# Fitting a minibinder to a Listeria MmcQ/YjbR protein

A surface that mixes oily side chains, charges and exposed backbone poses a chemical problem: a binder must cover the nonpolar patches while replacing the water it strips from polar groups. The site on this MmcQ/YjbR family DNA-binding protein from Listeria is such a surface, built mostly of strands and loops. Every structure here is predicted, and each verdict on binding is computed from the modelled interface rather than measured.

Target sequence: MNYEQTLQEKVALCLTLQGAKETFPFDNKMHALTIGGKIFALIHMYHGDLFVSVKCQPEKIDQLRDEYQSIIPGYHLNKKHWITLVINEKYDVEPKIEMALIQNSYQLIFDKLPKKAQYTVKFSTND

Starting minibinder: MSAADMTPAELRAEAIRRMRERARQMPDEDFARRFVELMERSIDNFLRQVDPEDFGFPPSLALLFERVPEQIREAQ

Modelled complex:
């Protein structure tokens, strides 16, 4: 697996979402994907694996972890609200499910934005 | 105390405390100074982009404590 290419593909996927922007909270290897200035996905290498962390409804996390070995509690974020997709040679999450998880995180973060920020996100360009 | 029970100011203060403890253990004074500068900036950037309910303290600190020293070494 080409992890750098895979990382860039996940970043690009997140950037297709309306108003999504990429930031780097501390170095150019920690990719934070934001809307309205708030992170909805955190993408980085961690000990040889590609980590994609996204927000999830707490009540769905146990079922997702039971179904997918590649889904762990959000190691670097609140485990009650975040999961991490561990992408390596044993990655078991189908592309359709992965995209649904990313979109779900986007929506959870969007719904918590102040209404003015929601408006800005809805009518901004992804540039 | 979990991060969910802390205000943003309390989270920042605890992160700064742990950062300073780590810096005191560093033998290279220039490295330690750069570590403190970058860590303070990184802590502030991260806390600005993550609401308190989403901050995973101390695992979020572990990430920063791992990445910032690496960034300094790569820039050297």
């Amino acid at each position: 697996m080409n992890y750098e290419q895979t990382l860039q593909e996940k970043v690009a996927l997140c950037l297709t979402l309306q108003g999504a922007k990429e930031t780097f909270p501390f170095d150019n290897k920690m990719h934070a994907l934001t809307i309205g200035g708030k992170i909805f996905a955190l993408i980085h290498m961690y000990h040889g694996d590609l980590f994609v962390s996204v927000k999830c409804q707490p009540e769905k996390i146990d079922q997702l972890r039971d179904e997918y070995q590649s889904i762990i509690p959000g190691y670097h974020l609140n485990k009650k609200h975040w999961i991490t997709l561990v992408i390596n040679e044993k990655y078991d999450v189908e592309p359709k499910i992965e995209m649904a998880l990313i979109q779900n995180s986007y929506q959870l973060i969007f719904d918590k934005l102040p209404k003015k920020a929601q408006y800005t996100v809805k009518f901004s360009t992804n540039d | 105390m979990s991060a969910a029970d802390m205000t943003p100011a309390e989270l920042r203060a605890e992160a700064i405390r742990r950062m300073r403890e780590r810096a005191r253990q560093m033998p290279d004074e220039d490295f330690a100074r750069r570590f403190v500068e970058l860590m303070e900036r990184s802590i502030d950037n991260f806390l600005r982009q993550v609401d308190p309910e989403d901050f995973g303290f101390p695992p979020s600190l572990a990430l920063l404590f791992e990445r910032v020293p690496e960034q300094i070494r790569e820039a050297q």

The 76-residue binder meets the target with its second and third helices and the loop between them. Each mutant is made from, and compared with, the baseline, meaning the best design so far.

## Val50Leu/Val68Ile

Val50Leu/Val68Ile seems not to matter for predicted binding. In the binder's loop, Leu50 keeps valine's contact with target Ile39 and also reaches target Leu77. Position 68 makes no lasting contact either way, and binder Ser60 loses its hydrogen bond to the target backbone. The starting design remains the baseline.

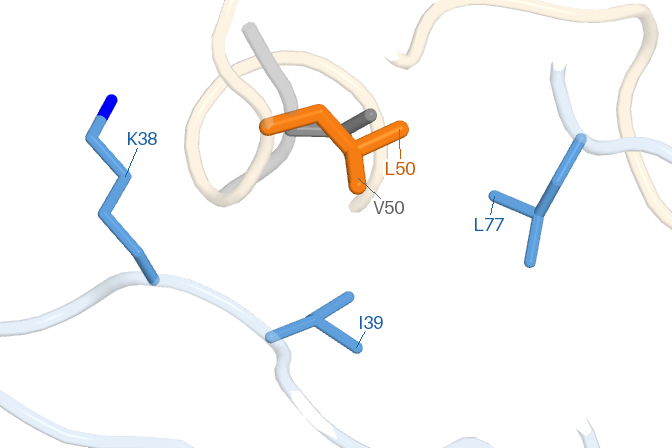
Val50Leu beside target Lys38, Ile39 and Leu77, with the old side chain gray, the new one orange and target residues blue. In every panel, a dashed line is a polar contact in that particular model; the discussion ignores those that don't recur across predictions.

## Gln49Gly

With Gln49Gly, predicted binding comes out far weaker. Gln49, in helix 2, hydrogen-bonds to target Thr23, rests against target Ile39 and pairs with its backbone. The mutant has no reliable placement on the target, plausibly because glycine leaves this patch uncovered and loosens the helix.

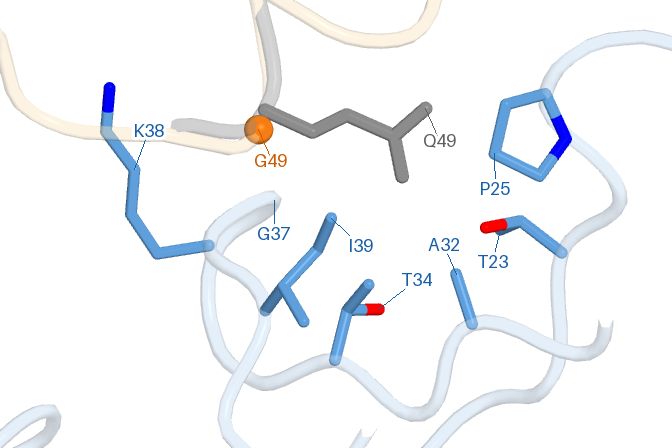
Gln49Gly near target Thr23, Pro25 and Ile39.

## Leu64Gln

Introduced into helix 3, Leu64Gln severely compromises predicted affinity. Leucine lies against target Phe26, whereas the glutamine mutant cannot be docked with confidence. A polar amide is probably a poor partner for that aromatic ring.

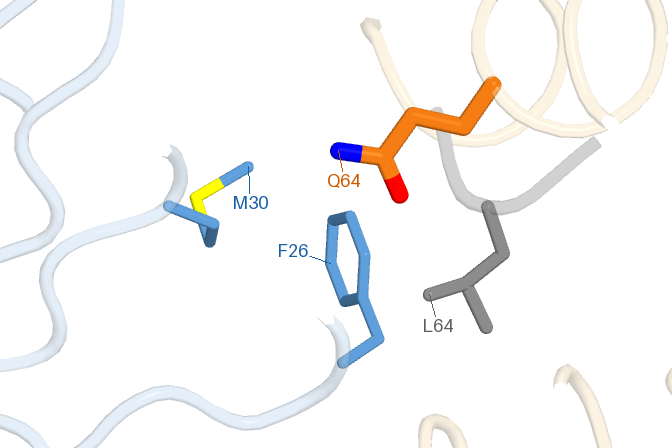
Leu64Gln, laid onto the earlier design's pose, beside target Phe26 and Met30.

## Phe46Met/Asp54Ala

The model reports greatly impaired binding for Phe46Met/Asp54Ala. Phe46, in helix 2, covers target Pro25 and Ile39, while the loop's Asp54 forms a salt bridge with target Lys55 and hydrogen-bonds to target Trp82. No trustworthy complex emerges, and either loss could be responsible.

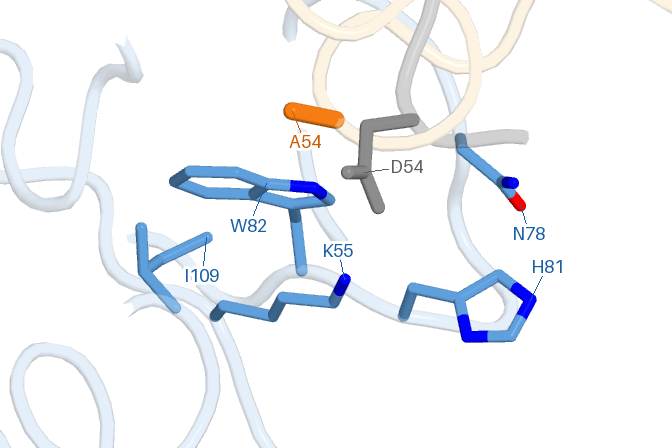
Asp54Ala near target Lys55, Asn78 and Trp82.

## Gly56Leu/Glu66Phe

Gly56Leu/Glu66Phe seems to hurt predicted binding badly. The loop's Gly56 only grazes target His76, Leu77 and Asn78, and helix 3's Glu66 only brushes target Tyr46 and His47. The added bulk may fit poorly, but the binding mode is too uncertain to tell.

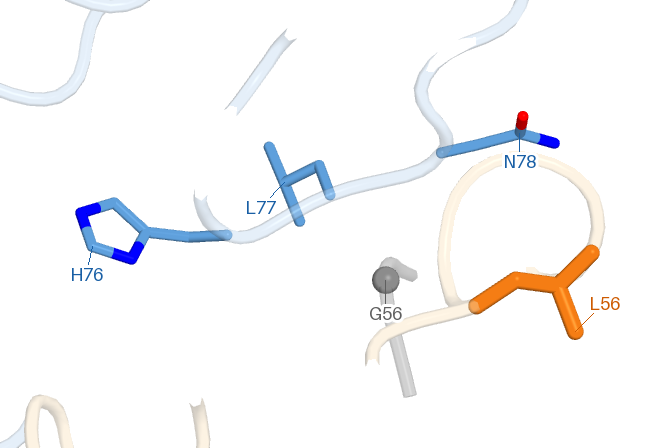
Gly56Leu beside target His76, Leu77 and Asn78.

## Leu63Pro/Arg67Ala

With Leu63Pro/Arg67Ala, modelled binding is weaker than the baseline's. On helix 3, Leu63 touches target Phe26, Met30 and His76, and Arg67 forms a salt bridge with target Asp27. The mutant finds no dependable pose. Proline may distort the helix, and alanine cannot pair with a charge.

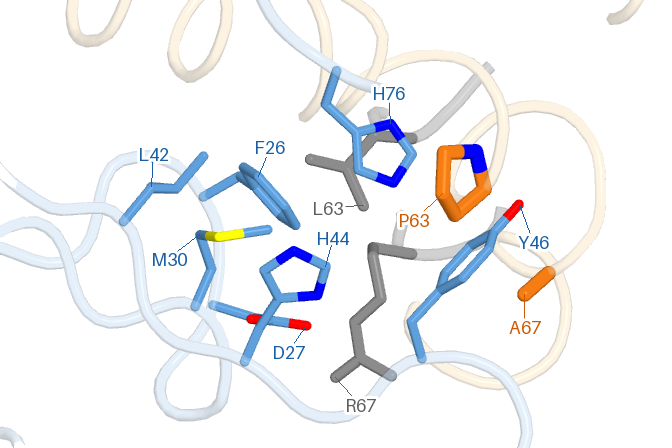
Leu63Pro/Arg67Ala, laid onto the earlier design's pose, near target Phe26, Asp27, Met30 and His76.

## Glu53Lys/Gln71Asp

Glu53Lys/Gln71Asp gives a sharply reduced predicted affinity, with no convincing complex. The loop's Glu53 pairs with target Lys55 and Lys112, and helix 3's Gln71 hydrogen-bonds to the backbone of target Phe26, beside target Asp27. Each mutation would bring like charges together, so both are suspects.

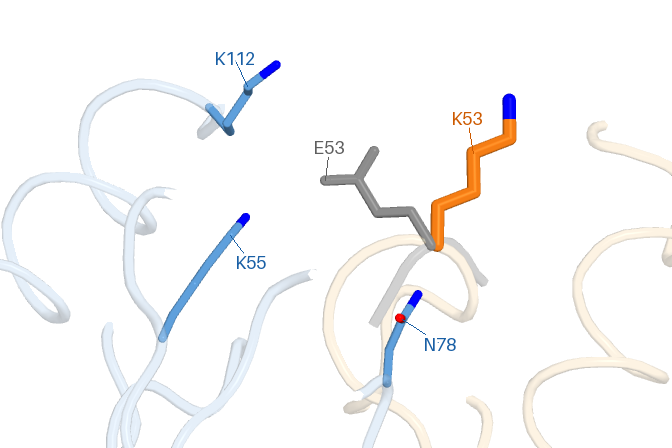
Glu53Lys near target Lys55, Asn78 and Lys112.

## Leu63Gln/Arg67Lys

The model indicates impaired binding for Leu63Gln/Arg67Lys and leaves its placement unresolved. Lysine preserves the positive charge facing target Asp27, yet that is not enough. Making position 63 polar beside target Phe26 and Met30 may be the cost, as may losing arginine's broad, flat tip.

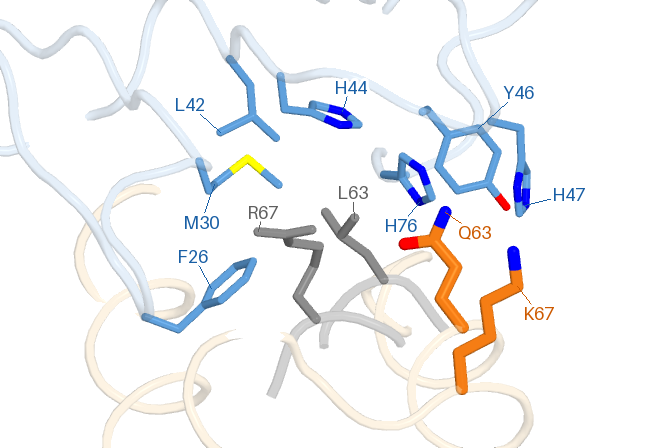
Leu63Gln/Arg67Lys, laid onto the earlier design's pose, near target Phe26, Met30 and His76.

## Asp54Asn/Gln71Leu

Asp54Asn/Gln71Leu appears very damaging to predicted binding. Asparagine keeps aspartate's shape but cannot form the salt bridge to target Lys55, and leucine cannot hydrogen-bond to the backbone of target Phe26. Without a credible pose, the two effects stay entangled.

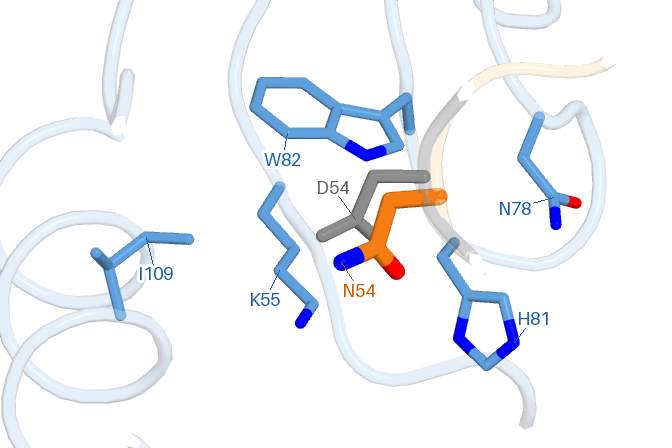
Asp54Asn near target Lys55, Asn78 and Trp82.

## Ser42Arg

With Ser42Arg, predicted binding is about equal to the baseline's. This helix 2 position still touches target Phe26, and arginine adds a hydrogen bond to its backbone. The bond may merely repay the cost of immobilizing a long side chain. The mutation is not kept.

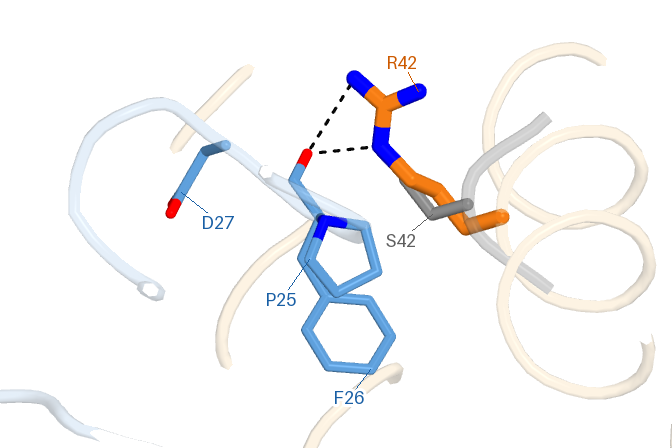
Ser42Arg beside target Pro25, Phe26 and Asp27.

## Ser42Ala/Gln49Leu

Ser42Ala/Gln49Leu improves predicted affinity and becomes the baseline. Ala42 stays against target Phe26. Leu49 gives up the hydrogen bond to target Thr23, but lies across Thr23, Pro25 and Ile39 and retains the backbone pairing. Nonpolar coverage may outweigh that bond and a few contacts lost elsewhere, though this pair alone cannot assign credit.

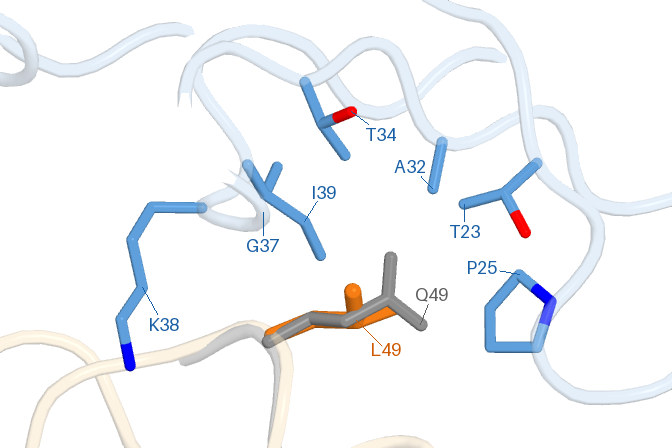
Gln49Leu near target Thr23, Pro25 and Ile39.

## Asp54Lys

The model gives severely impaired binding for Asp54Lys, with no secure pose. Aspartate's partners were target Lys55 and Trp82, plus the backbone of target Asn78. Lysine would repel Lys55 and cannot accept Trp82's hydrogen bond. With the earlier alanine and asparagine mutants, this suggests a need for negative charge here.

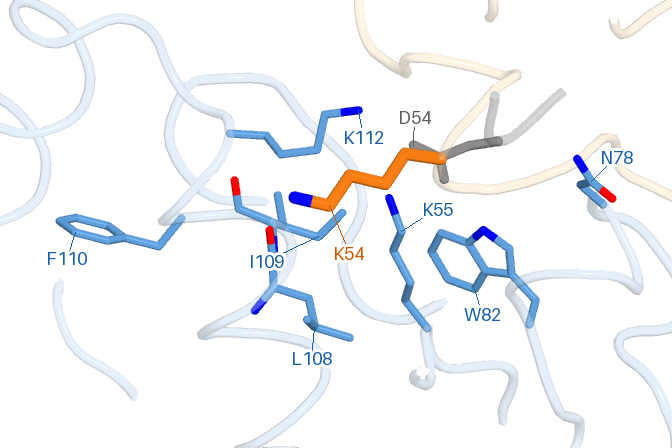
Asp54Lys, laid onto the earlier design's pose, near target Lys55, Trp82 and Lys112.

## Pro59Lys/Arg67Glu

Pro59Lys/Arg67Glu seems to hurt predicted binding. The loop's Pro59 rested on target His76, which lysine only skims. Glu67 loses the salt bridge to target Asp27 and finds no stable partner, even with target Lys29 nearby. Either loss could contribute.

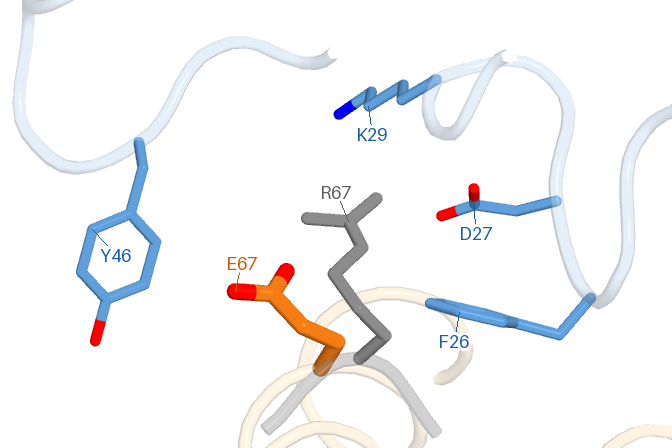
Arg67Glu near target Phe26, Asp27 and Lys29.

## Val50Leu

With Val50Leu, predicted binding comes out stronger, and the mutation joins the baseline. Valine had only fleeting contact here, whereas leucine reaches target Ile39 and Leu77, and binder Phe46 settles against target Pro25, Met30 and Ile39. Leu50 brought no gain earlier alongside Val68Ile, so its value apparently depends on context, perhaps on the neighboring Leu49.

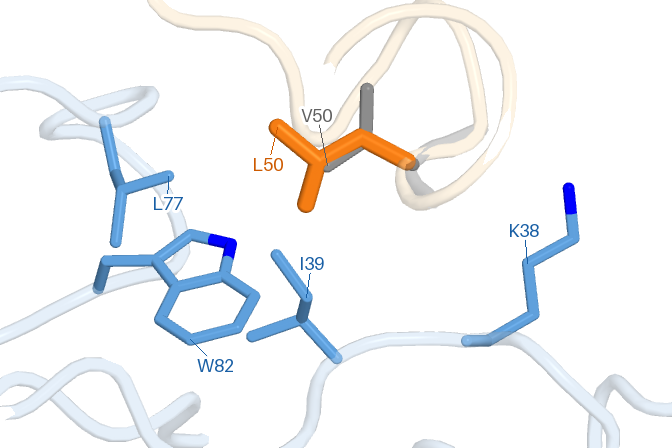
Val50Leu among target Lys38, Ile39, Leu77 and Trp82.

## Asp30Gly/Arg67Ala

Asp30Gly/Arg67Ala compromises predicted affinity. Ala67 still touches target Phe26 but loses the salt bridge to target Asp27, and binder Ser60's hydrogen bond also goes. Position 30 makes no lasting target contact, which points toward Arg67, although glycine could destabilize helix 2.

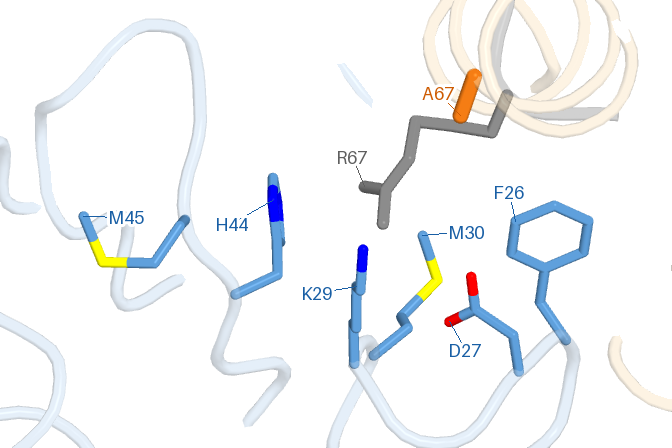
Arg67Ala near target Phe26, Asp27 and Lys29.

## Asn45Asp/Gly56Leu

The model shows greatly impaired binding for Asn45Asp/Gly56Leu. Asn45, in helix 2, donates a hydrogen bond to the backbone of target Pro25, which aspartate cannot do. Leu56 gains contact with target Leu77 and Asn78, yet both mutants carrying it fare badly, so the lost bond may not be the whole cause.

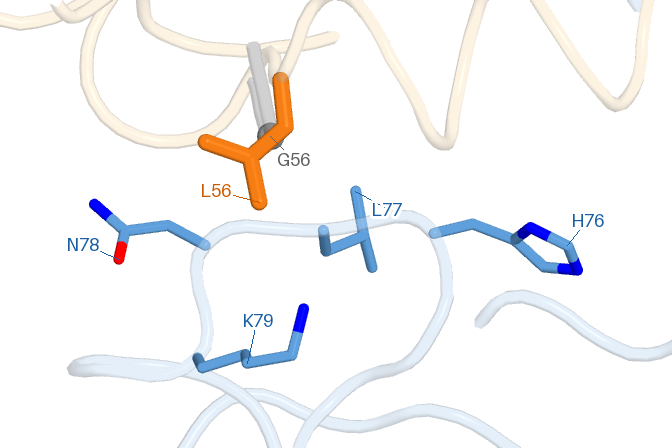
Gly56Leu beside target Leu77, Asn78 and Lys79.

## Gly56Asp/Pro59Ala

Gly56Asp/Pro59Ala appears to leave predicted binding unchanged and is not kept. Asp56 touches target Leu77 and forms a salt bridge with target Lys79, while Ala59 stays against target His76. Binder Phe46 and Leu63 lose contact with target Met30, perhaps offsetting the gain. Position 56 evidently need not be glycine.

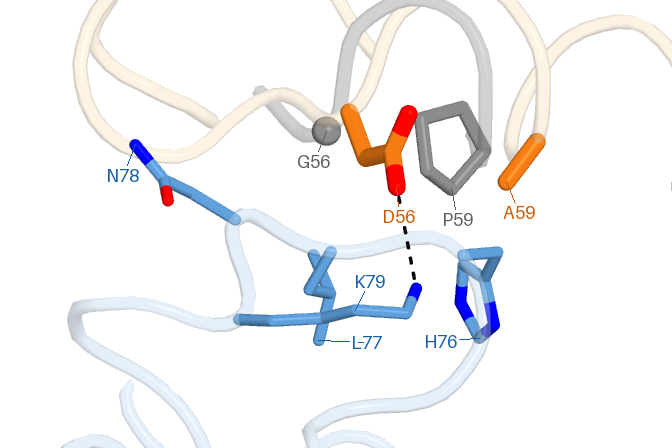
Gly56Asp/Pro59Ala near target His76, Leu77 and Lys79.

## Leu49Gln

With Leu49Gln, predicted binding is far weaker than the baseline's. Glutamine restores the hydrogen bond to target Thr23 but gives up close packing against Thr23 and Pro25. This reversal isolates position 49 and, with the glycine mutant, suggests that nonpolar coverage is worth more here than the hydrogen bond.

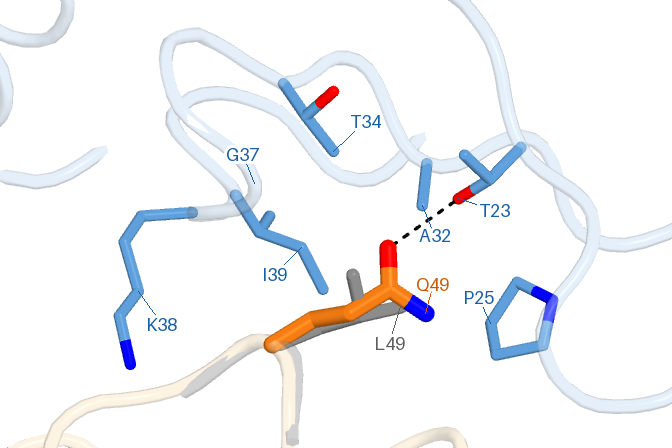
Leu49Gln near target Thr23, Pro25 and Ile39.

## Ser60Asn/Gln71Ala

Ser60Asn/Gln71Ala greatly improves predicted affinity and becomes the baseline. In the binder's loop, serine bonded only to the backbone of target His76, whereas asparagine hydrogen-bonds along the backbone of Tyr75, His76 and Leu77. Ala71 keeps its contact with target Phe26, and binder Leu38 and Ala42 now touch that ring too. Asn60's amide, able to donate and accept, is the likelier cause, but neither mutation is tested alone.

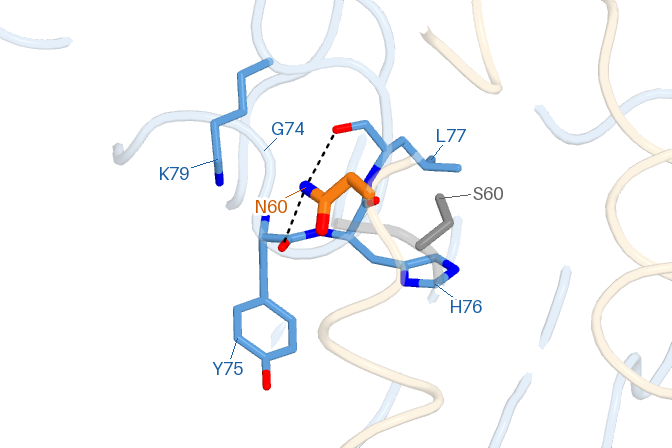
Ser60Asn beside target Tyr75, His76 and Leu77.

## What the predictions favor

The best design overall carries Ser42Ala/Gln49Leu/Val50Leu/Ser60Asn/Gln71Ala. It has a confidently modelled interface and far stronger predicted binding than the start.

Final sequence: MSAADMTPAELRAEAIRRMRERARQMPDEDFARRFVELMERAIDNFLRLLDPEDFGFPPNLALLFERVPEAIREAQ

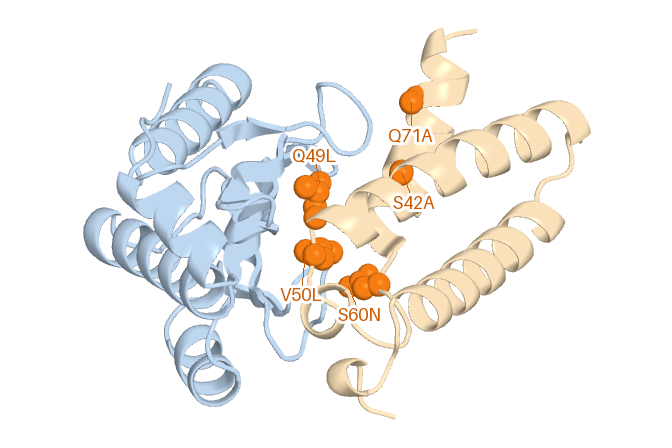
The final complex, with the target pale blue, the binder pale orange and side chains that differ from the start as orange spheres.

The predictions favor a nonpolar center. Leucines at binder positions 49 and 50 cover target Thr23, Pro25, Ile39 and Leu77, and Leu64 ends up against target Met30 and His76. Single mutations support each of these. Binder Phe46 and Leu63 extend that surface, though they are changed only in pairs, and alanine suffices at 42 and 71 beside target Phe26.

Around this center, they favor matched polar groups: binder Asp54 and Glu53 facing target Lys55 and Lys112, binder Arg67 facing target Asp27, and asparagines at 45 and 60 bonding to exposed target backbone. Of these, only Asp54 is tested alone.

They disfavor glycine or glutamine at 49, glutamine at 64 and lysine at 54. With less certainty, they also disfavor reversed charges at 53 and 67, proline or glutamine at 63, aspartate at 45 and leucine at 56. An extra hydrogen bond or salt bridge does not by itself raise predicted affinity, especially if it comes at the expense of nonpolar coverage.